# Minibinder edits against 8-oxo-dGTP diphosphatase

The target was 8-oxo-dGTP diphosphatase from Pseudomonadota.

Target sequence: MSKSKQSPVHVAVGVILDLDRRVLVSKRHIDSHQGGYWEFPGGKVEVGETVERALSREIKEELGLEILTAFPLQKITHEYHDKSVLLDVYLVASFTGEAMGLEGQAIKWQPLDSLAKSDFPAANAEIIKTLQLPEELTIMSDVSTLDK

Starting binder: PEIRITLPELLLLLKIAKNPEVRQIVESIIKAYLEAKKSGAKEAKFPFPIGDKEIELFLELKPR

Folding the sequences together gives this model.
């Protein structure tokens, strides 16, 4: 096999959740590639840039929000014919500003339960699967080992 | 004690928690859940430090 490298395309993706169980999504411009689909905001991580800085830069550019804290949530890989893509998904836990579609795109706060995977590109649909997992977690601690 | 919670509720708790130790606990629970889901496990146990002590948390995944 050739030793030439094919670097994976590293994409920062932000899940921006409000207190009413809604996520911020944007619609691709109708005239662009895959226009008309909704997507989670984000963008490519540039050379020499951390994923956290890329996320902050892209969210500010696209939405006018300043991220204060973000938590790594999920990594999703896809293999295409000639490249692989790594979606590095973060929960944006706190931010300032008021979201605006600064690149001319429509935006909305979409309730989690109303997200339809068919409205999103396949890669983003995996994020929706995570957000809508049907399981309840039962979290237990061994109370007998605690000091009261 | 037993708490029943969904992933979206954990994400909301992470968003509103101001105490760093609470955020660490919630982050650890989320990571353990996602790893268990990825591996097909229905239960997970993990130690979690609180201050200079350590507790053991049990997660059980149940269909809703």
């Amino acid at each position: 096999m050739s030793k030439s490298k094919q670097s994976p395309v590293h994409v920062a993706v932000g899940v921006i959740l409000d207190l009413d169980r809604r996520v911020l999504v944007s619609k691709r411009h109708i005239d662009s590639h895959q226009g008309g689909y909704w997507e989670f905001p984000g963008g490519k991580v540039e050379v020499g840039e951390t994923v956290e800085r890329a996320l902050s830069r892209e969210i500010k550019e696209e939405l006018g929000l300043e991220i204060l804290t973000a938590f790594p949530l999920q990594k999703i890989t896809h293999e295409y014919h000639d490249k692989s893509v790594l979606l590095d998904v973060y929960l944006v836990a706190s931010f300032t500003g008021e979201a605006m579609g600064l690149e001319g795109q429509a935006i909305k706060w979409q309730p989690l339960d109303s997200l339809a995977k068919s409205d999103f590109p396949a890669a983003n649909a995996e994020i929706i699967k995570t957000l809508q997992l049907p399981e309840e977690l039962t979290i237990m601690s061994d109370v007998s080992t605690l000091d009261k | 004690p037993e708490i029943r919670i969904t992933l979206p509720e954990l994400l909301l708790l992470l968003k509103i928690a101001k105490n760093p130790e609470v955020r660490q606990i919630v982050e650890s629970i989320i990571k353990a859940y996602l790893e268990a889901k990825k591996s097909g496990a229905k239960e997970a146990k993990f130690p979690f430090p609180i201050g200079d002590k350590e507790i053991e948390l049990f997660l059980e995944l149940k269909p809703r």

All structures and outcomes below were predicted computationally, and none was measured in an experiment.

## Ile3Tyr/Ile55Phe/Pro63Lys

In the starting binder, Ile3 formed a backbone hydrogen bond with target Ile139, Ile55 rested against target Leu146, and Pro63 grazed target Glu135. For this binder, the three edits were predicted to hinder binding, so the start remained the incumbent. The variant could not be placed reliably on the target, leaving no contacts to explain the result.

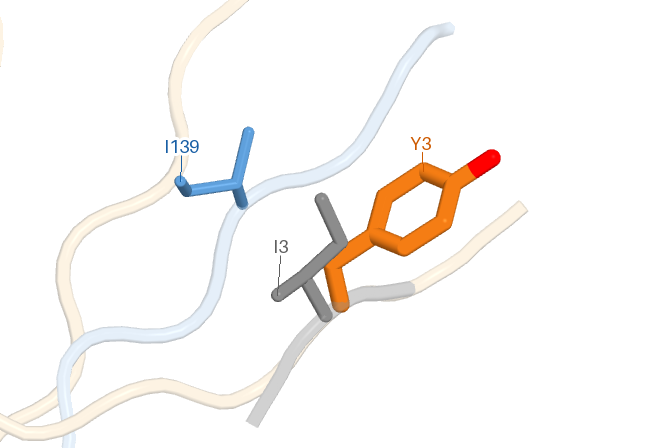
Binder Ile3Tyr beside target Ile139, with the old side chain gray, the new one orange and the target blue. Here and below, any dashes link polar atoms that lie close in one sampled model; only those that persist from model to model count as bonds in the text.

## Leu7Phe/Lys62His

Binder Leu7 lay against target Thr130, and Lys62 paired its backbone with target Glu136. For this variant, predicted binding improved, and it became the incumbent. Phe7 kept the Thr130 contact, while His62 retained the pairing, packed against Glu136 and hydrogen-bonded to target Thr138. Binder Arg4 and Glu9 also gained salt bridges to target Glu136 and Arg21, respectively. The added polar contacts may have helped, but neither edit was tested alone.

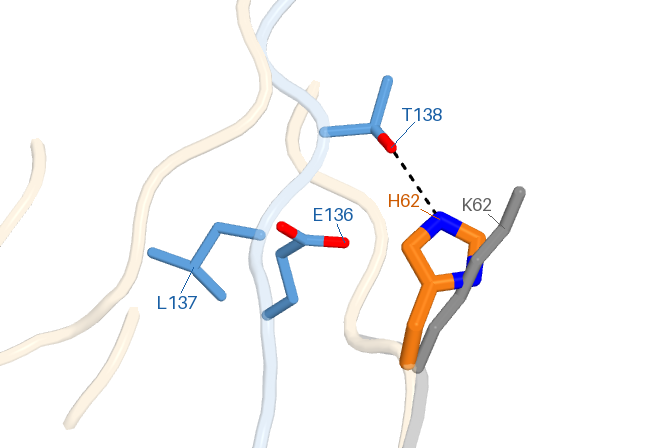
Binder Lys62His with target Glu136, Leu137 and Thr138.

## Leu14Lys/Ile25Phe/Arg64His

Binder Leu14 touched target Phe71, Ile25 had no stable target contact, and Arg64 brushed target Pro134 and Glu136. Carrying these edits, the modelled complex appeared far less stable than the incumbent's, and they were dropped. No dependable binding arrangement emerged. Placing a charged lysine against a hydrophobic surface was one plausible cause.

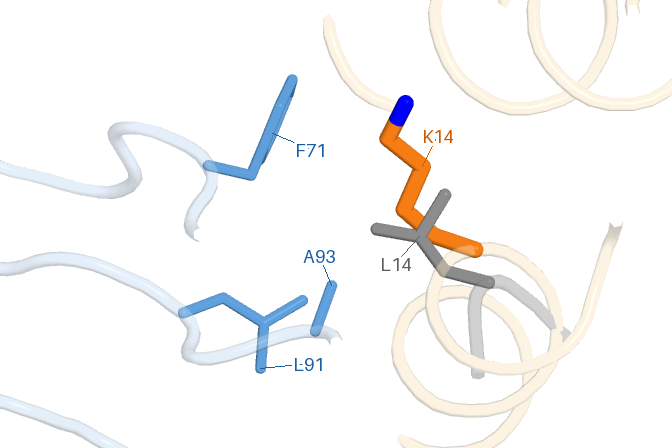
Binder Leu14Lys with target Phe71, Leu91 and Ala93.

## Leu34Tyr/Leu57Tyr

Binder Leu34, in the second helix, contacted target Leu73, and Leu57, in the third strand, contacted target Ser141. With both tyrosines introduced, the computed verdict for binding was severe impairment, and the incumbent stayed. The variant's position on the target was uncertain, so crowding by the larger rings remained only a guess.

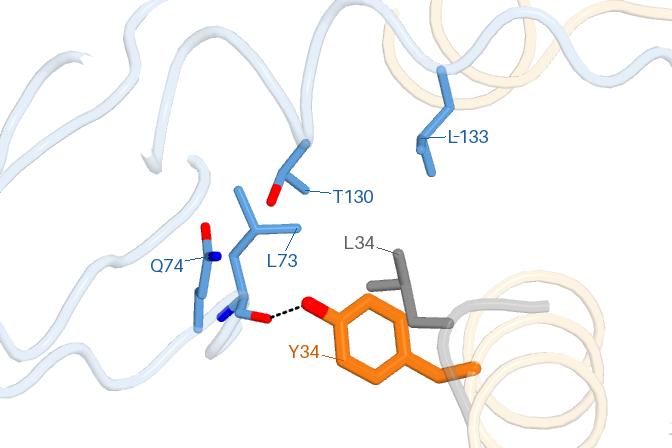
Binder Leu34Tyr with target Leu73, Gln74, Thr130 and Leu133.

## Glu27Val/Leu57Ile

Binder Glu27, in the second helix, lay on target Phe71, while Leu57 met target Ser141. This pair was predicted to help binding and was carried forward. Val27 stayed on Phe71, although binder Ile30 lost its contact there, and Ile57 only skimmed target Ile139 and Met140. A nonpolar valine may suit the aromatic ring better than a carboxylate does, though its contribution was not isolated.

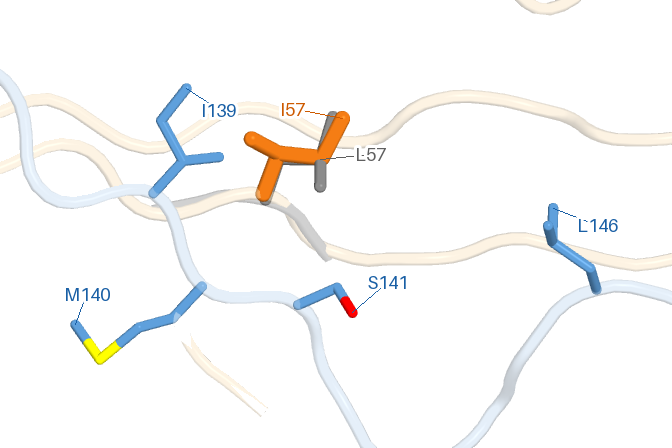
Binder Leu57Ile with target Ile139, Met140, Ser141 and Leu146.

## Ile3Trp/Tyr33Leu

Binder Ile3 paired with the backbone of target Ile139. Tyr33 sat against target Leu133, Glu135 and Leu137 and hydrogen-bonded to Glu135. For this variant, predicted binding deteriorated, and the incumbent was retained. Trp3 added packing against Ile139, but Leu33 reached only the two leucines. Losing the Glu135 interactions may have outweighed the new contacts.

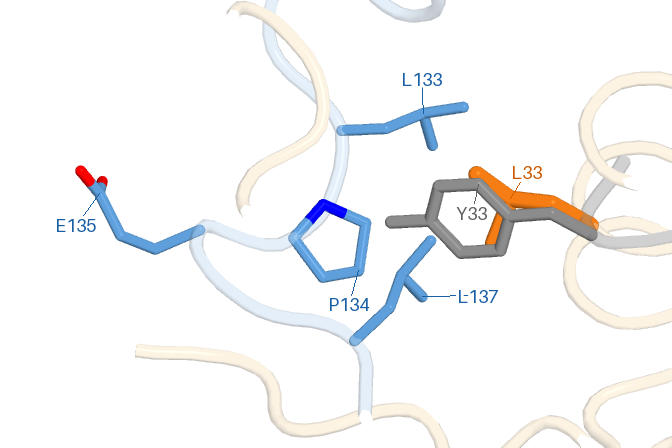
Binder Tyr33Leu with target Leu133, Pro134, Glu135 and Leu137.

## Thr6Ser/Leu14Val

Binder Thr6, in a loop, grazed target Glu135 and Glu136, and Leu14, in the first helix, lay against target Phe71 and Leu91. With both shortened, the modelled complex appeared less stable, and the edits were discarded. Ser6 remained peripheral and Val14 kept both partners, but several contacts elsewhere disappeared, including binder Leu12 with target Leu19. Valine's shorter reach and lower helix propensity could have loosened this region.

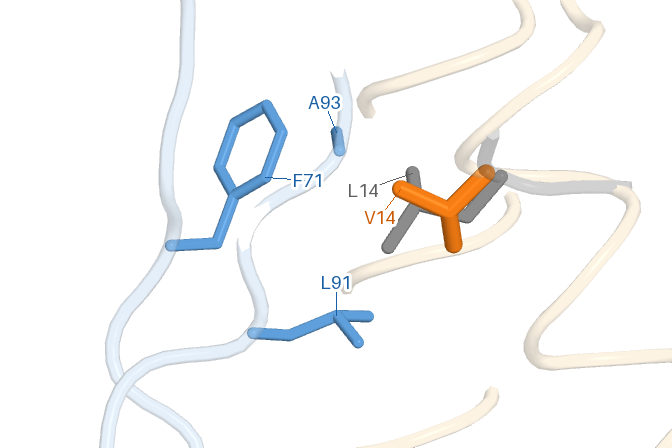
Binder Leu14Val with target Phe71, Leu91 and Ala93.

## Lys31Arg/Ile57Phe

Binder Lys31 made no lasting target contact, and Ile57 only skimmed target Ile139 and Met140. With these edits introduced, the computed verdict for binding was improvement, giving a new incumbent. Arg31 lightly touched target Pro72, and Phe57 packed against target Ser141. The ring may have filled space that isoleucine left open. Tyrosine here had fared badly, but it carried an extra hydroxyl and came with Leu34Tyr.

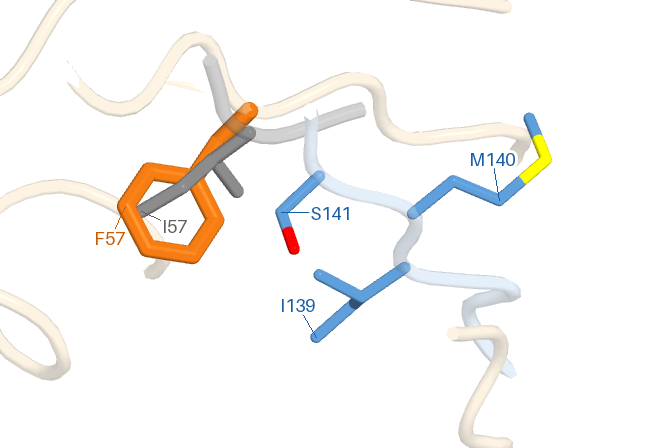
Binder Ile57Phe with target Ile139, Met140 and Ser141.

## Arg4Lys/Glu9Asn/Glu56Asp

Binder Arg4 formed a salt bridge with target Glu136, Glu9 brushed target Arg21, and Glu56 paired with the backbone of target Asp142. Together, the edits were predicted to be binding-neutral and were not kept. Lys4 traded the salt bridge for a hydrogen bond to target Thr138, Asn9 hydrogen-bonded to Arg21, and Asp56 preserved the pairing. The gains and losses probably offset each other.

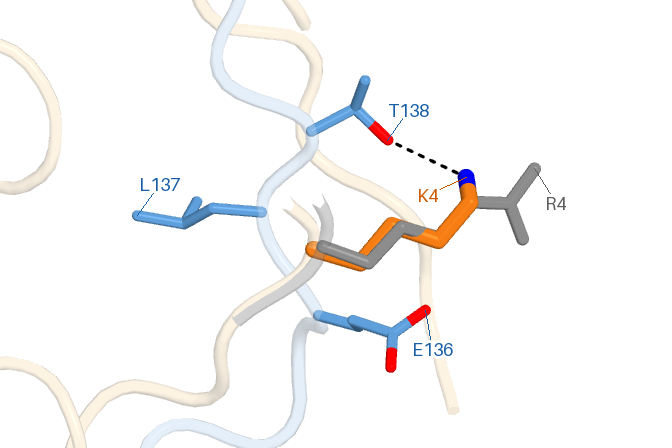
Binder Arg4Lys with target Glu136, Leu137 and Thr138.

## Pro1Ser/Ala44Asp

Binder Pro1 lightly touched target Ile139, Met140 and Ser141, while Ala44, in the second strand, had no consistent target partner. For this variant, predicted binding deteriorated sharply, and the incumbent stayed. Ser1 gained a backbone hydrogen bond to Ser141 and Asp44 found no partner, so the contacts did not explain the loss. Aspartate is a poor strand former and might have disturbed the binder's fold.

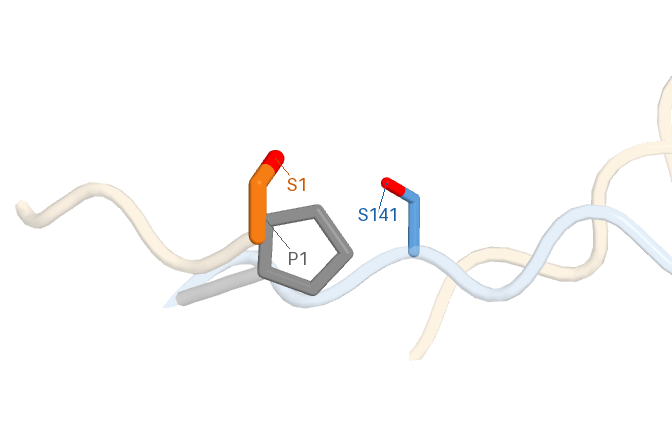
Binder Pro1Ser with target Ser141.

## Phe7Leu/His62Arg

Binder Phe7 now lay against target Thr130, Leu131 and Leu133. His62 paired with the backbone of target Glu136 and hydrogen-bonded to target Thr138. Carrying these edits, the modelled complex appeared far less stable, and neither was kept. Leu7 merely grazed target Leu91, while Arg62 held the pairing but lost the Thr138 bond. Either loss could have mattered, consistent with the earlier joint gain from Phe7 and His62.

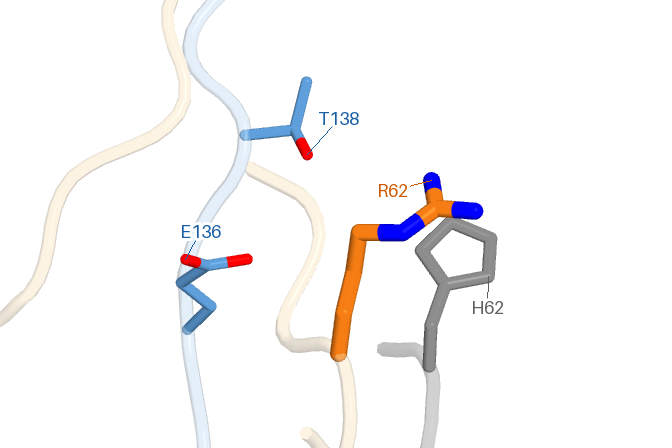
Binder His62Arg with target Glu136 and Thr138.

## Phe7Lys/Leu14Phe

In the binder's first helix, Phe7 covered target Thr130, Leu131 and Leu133, and Leu14 met target Phe71 and Leu91. The computed verdict for binding was severe impairment, so the incumbent stood. Lys7 formed salt bridges with target Asp113 and Glu135, and Phe14 extended to target Val92 and Ala93. However, binder Leu11 lost target Leu17 and Leu91, and binder Leu12 lost target Leu19. The new charge pairs apparently could not replace the helix's hydrophobic fit.

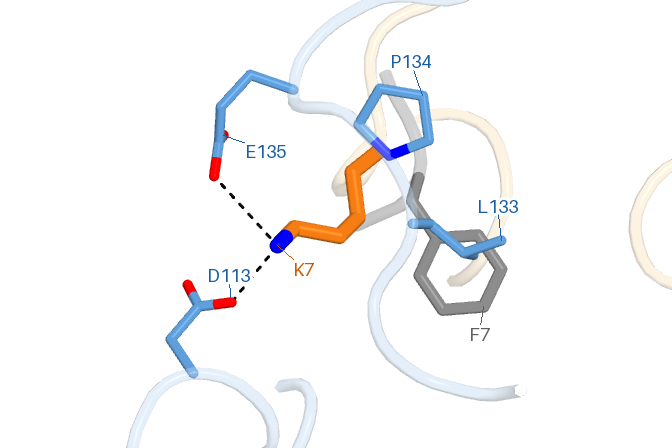
Binder Phe7Lys with target Asp113, Leu133, Pro134 and Glu135, the old binder superimposed on the new pose.

## Tyr33Phe/Gly51Val

Binder Tyr33 hydrogen-bonded to both the side chain and backbone of target Glu135, and loop residue Gly51 brushed target Leu146. This pair was predicted to hinder binding and was dropped. Phe33 preserved the ring's packing against target Leu133, Glu135 and Leu137 but lost both hydrogen bonds, while Val51 remained marginal. This suggested a role for the hydroxyl, although replacing a flexible glycine could also have been costly.

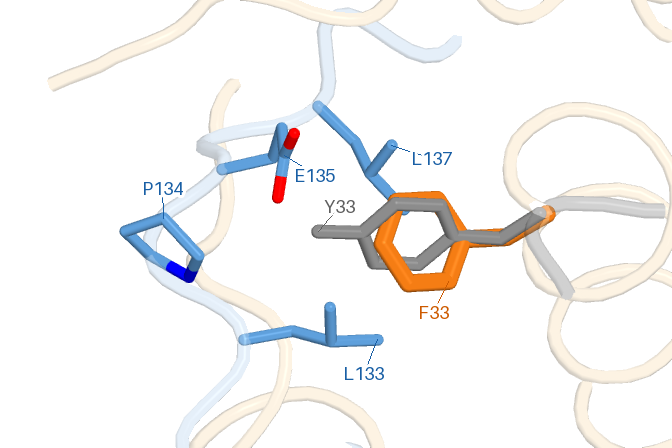
Binder Tyr33Phe with target Leu133, Pro134, Glu135 and Leu137.

## Ile3Tyr/Phe7Tyr

Binder Ile3 paired with the backbone of target Ile139, and Phe7 contacted target Thr130, Leu131 and Leu133. For this variant, predicted binding deteriorated greatly, leaving the incumbent in place. Tyr3 kept the pairing, but Tyr7 lost Leu131, and binder Leu11 and Leu12 each lost a contact. A hydroxyl may fit poorly in the largely nonpolar site around position 7, though Ile3Tyr had also appeared in an earlier losing variant.

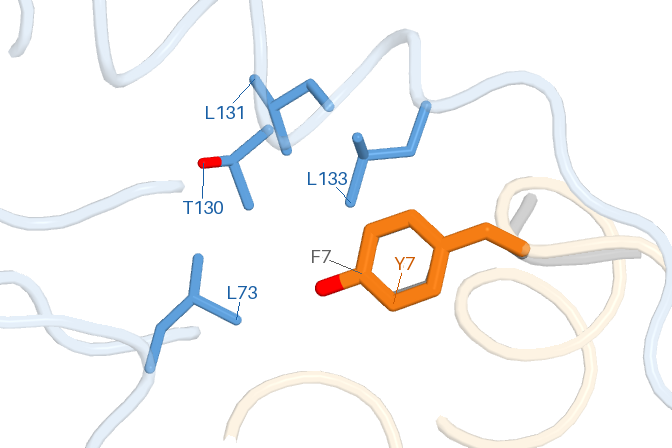
Binder Phe7Tyr with target Leu73, Thr130, Leu131 and Leu133.

## Leu12Asp/Ala41Asp/Glu60Ile

Binder Leu12 touched target Leu19, and loop residue Ala41 had no regular target contact. Glu60 paired with the backbone of target Thr138 and lay against target Met140. Carrying these edits, the modelled complex appeared more stable, and the variant became the incumbent. Asp12 formed a salt bridge with target Arg21, Ile60 kept both contacts, and Asp41 gained none. Binder Arg4 also gained a hydrogen bond to Thr138. Both the charge pair and a strand-favoring, nonpolar neighbor for methionine were plausible contributors.

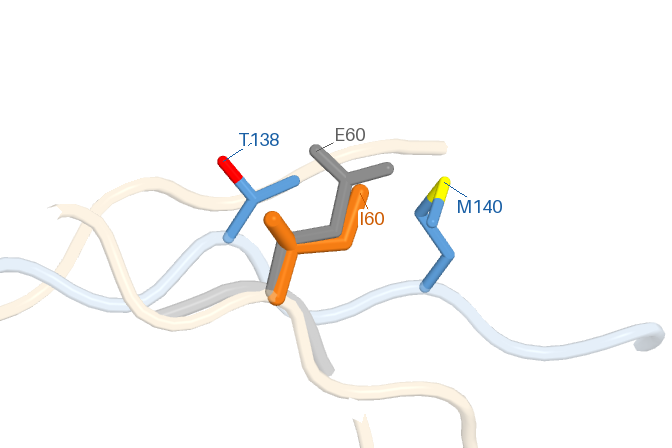
Binder Glu60Ile with target Thr138 and Met140.

## Ile55Lys/Phe58Ile

In the binder's third strand, Ile55 touched target Val143, while Phe58 met target Met140 through packing and a backbone hydrogen bond. With these edits introduced, the computed verdict for binding was impairment, and they were discarded. Both new residues kept those contacts, so the cause was unclear. Lysine may be a poorer partner for valine, and isoleucine may cover less of the methionine.

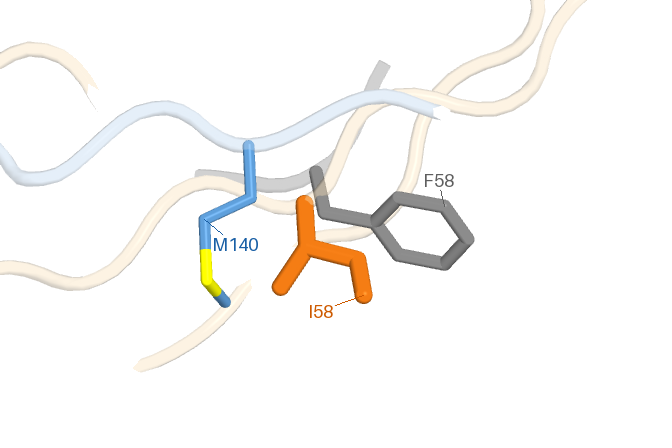
Binder Phe58Ile with target Met140.

## Glu2Thr/Pro8Val

Binder Glu2 rested on target Thr138, and Pro8, early in the first helix, on target Arg21. These edits were predicted to hinder binding severely and were not kept. Thr2 contacted target Met140 instead, and Val8 stayed on Arg21. Binder Thr6 lost target Glu136, and binder Tyr33 lost its bond to the backbone of target Glu135. These modest changes hardly explained so large an effect, though proline may have helped set the helix's start.

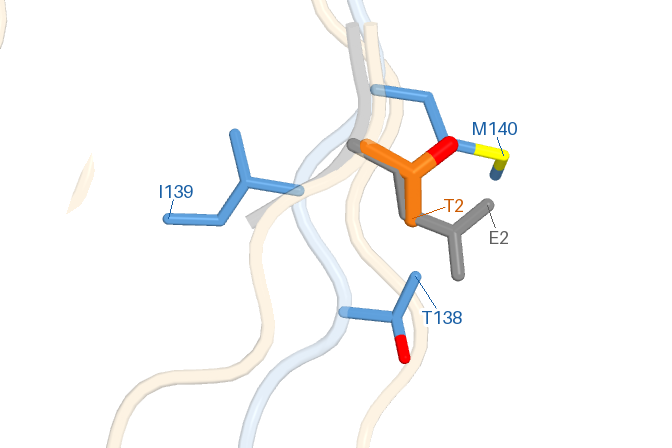
Binder Glu2Thr with target Thr138, Ile139 and Met140.

## Ile5Val/Leu61Phe

Binder Ile5 paired with the backbone of target Leu137 and touched target Ile139, while Leu61 lay against target Glu135 and Leu137. For this variant, predicted binding deteriorated sharply, and the incumbent stayed. Val5 kept its contacts, but Phe61 lost Glu135, and binder Tyr33 lost its bond to that residue's backbone. The larger ring may have disturbed the fit around Glu135.

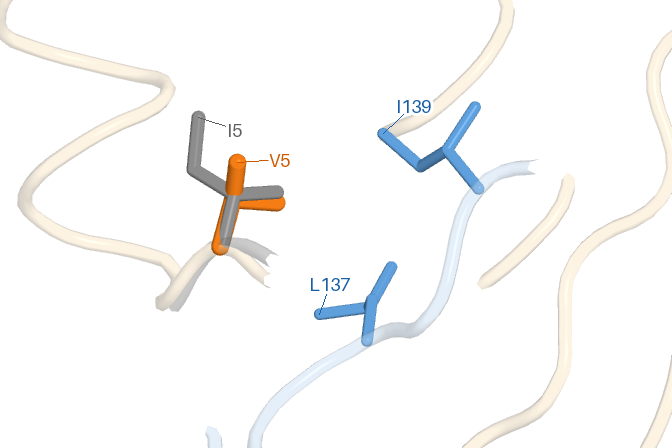
Binder Ile5Val with target Leu137 and Ile139.

## Ile5Val/Glu9Asp

Binder Ile5 again started in contact with target Leu137 and Ile139, and Glu9 only grazed target Arg21. Carrying these edits, the modelled complex appeared about as stable as the incumbent's, and they were not adopted. Val5 kept its contacts, and Asp9 formed a salt bridge with Arg21. This pointed to Leu61Phe as the likelier problem in the preceding variant, although the new bridge could have masked a cost of valine.

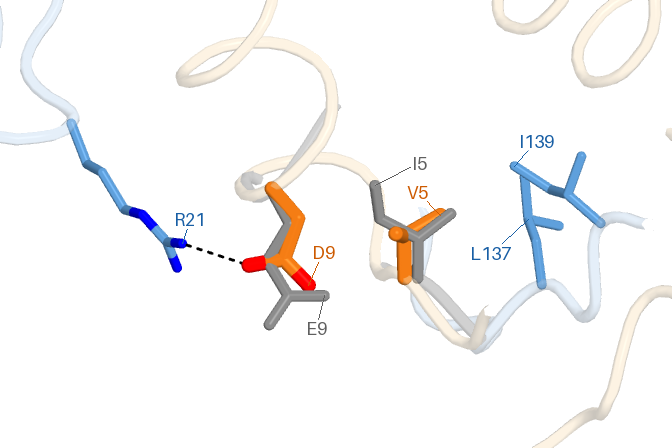
Binder Ile5Val/Glu9Asp with target Arg21, Leu137 and Ile139.

## Leu7Phe/Leu12Asp/Glu27Val/Lys31Arg/Ala41Asp/Leu57Phe/Glu60Ile/Lys62His

The best design overall carried these eight edits. It had a confidently modelled interface and was predicted to bind far better than the start.

Final binder: PEIRITFPELLDLLKIAKNPEVRQIVVSIIRAYLEAKKSGDKEAKFPFPIGDKEIEFFLILHPR

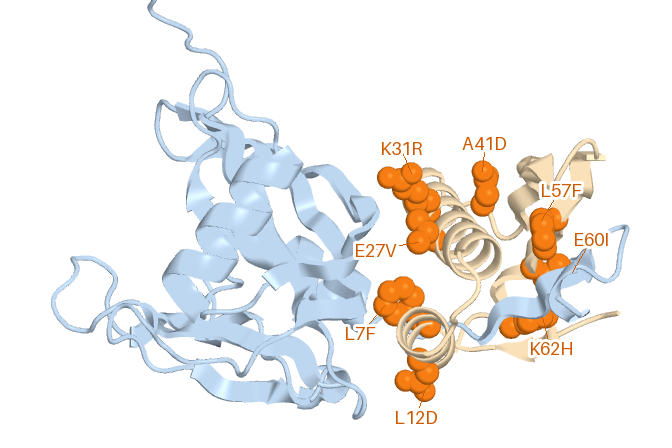
The final complex, with the target pale blue, the binder pale orange and side chains that differ from the start as orange spheres.

The predictions favored a binder whose strands paired with the target's backbone from Glu136 to Asp142, through binder positions 3, 5, 56, 58, 60 and 62. The preferred side chains there were Phe57 against target Ser141, hydrophobic Phe58 and Ile60 against target Met140, and His62 hydrogen-bonded to target Thr138.

On the binder's helices, they favored nonpolar Phe7 against target Thr130, Leu131 and Leu133, with aliphatic Leu11, Leu14 and Val27 over target Leu17, Phe71 and Leu91. Polar groups suited places with specific partners: binder Asp12 opposite target Arg21, and the binder's Tyr33 hydroxyl and Lys37 beside target Glu135.

Predicted binding suffered in variants that replaced binder Phe7, Leu14 or Tyr33, put aromatic rings at positions 3, 34 or 61, or carried Pro1Ser/Ala44Asp, Glu2Thr/Pro8Val or Ile55Lys/Phe58Ile. Because edits always came in groups, each single-position preference remained an inference.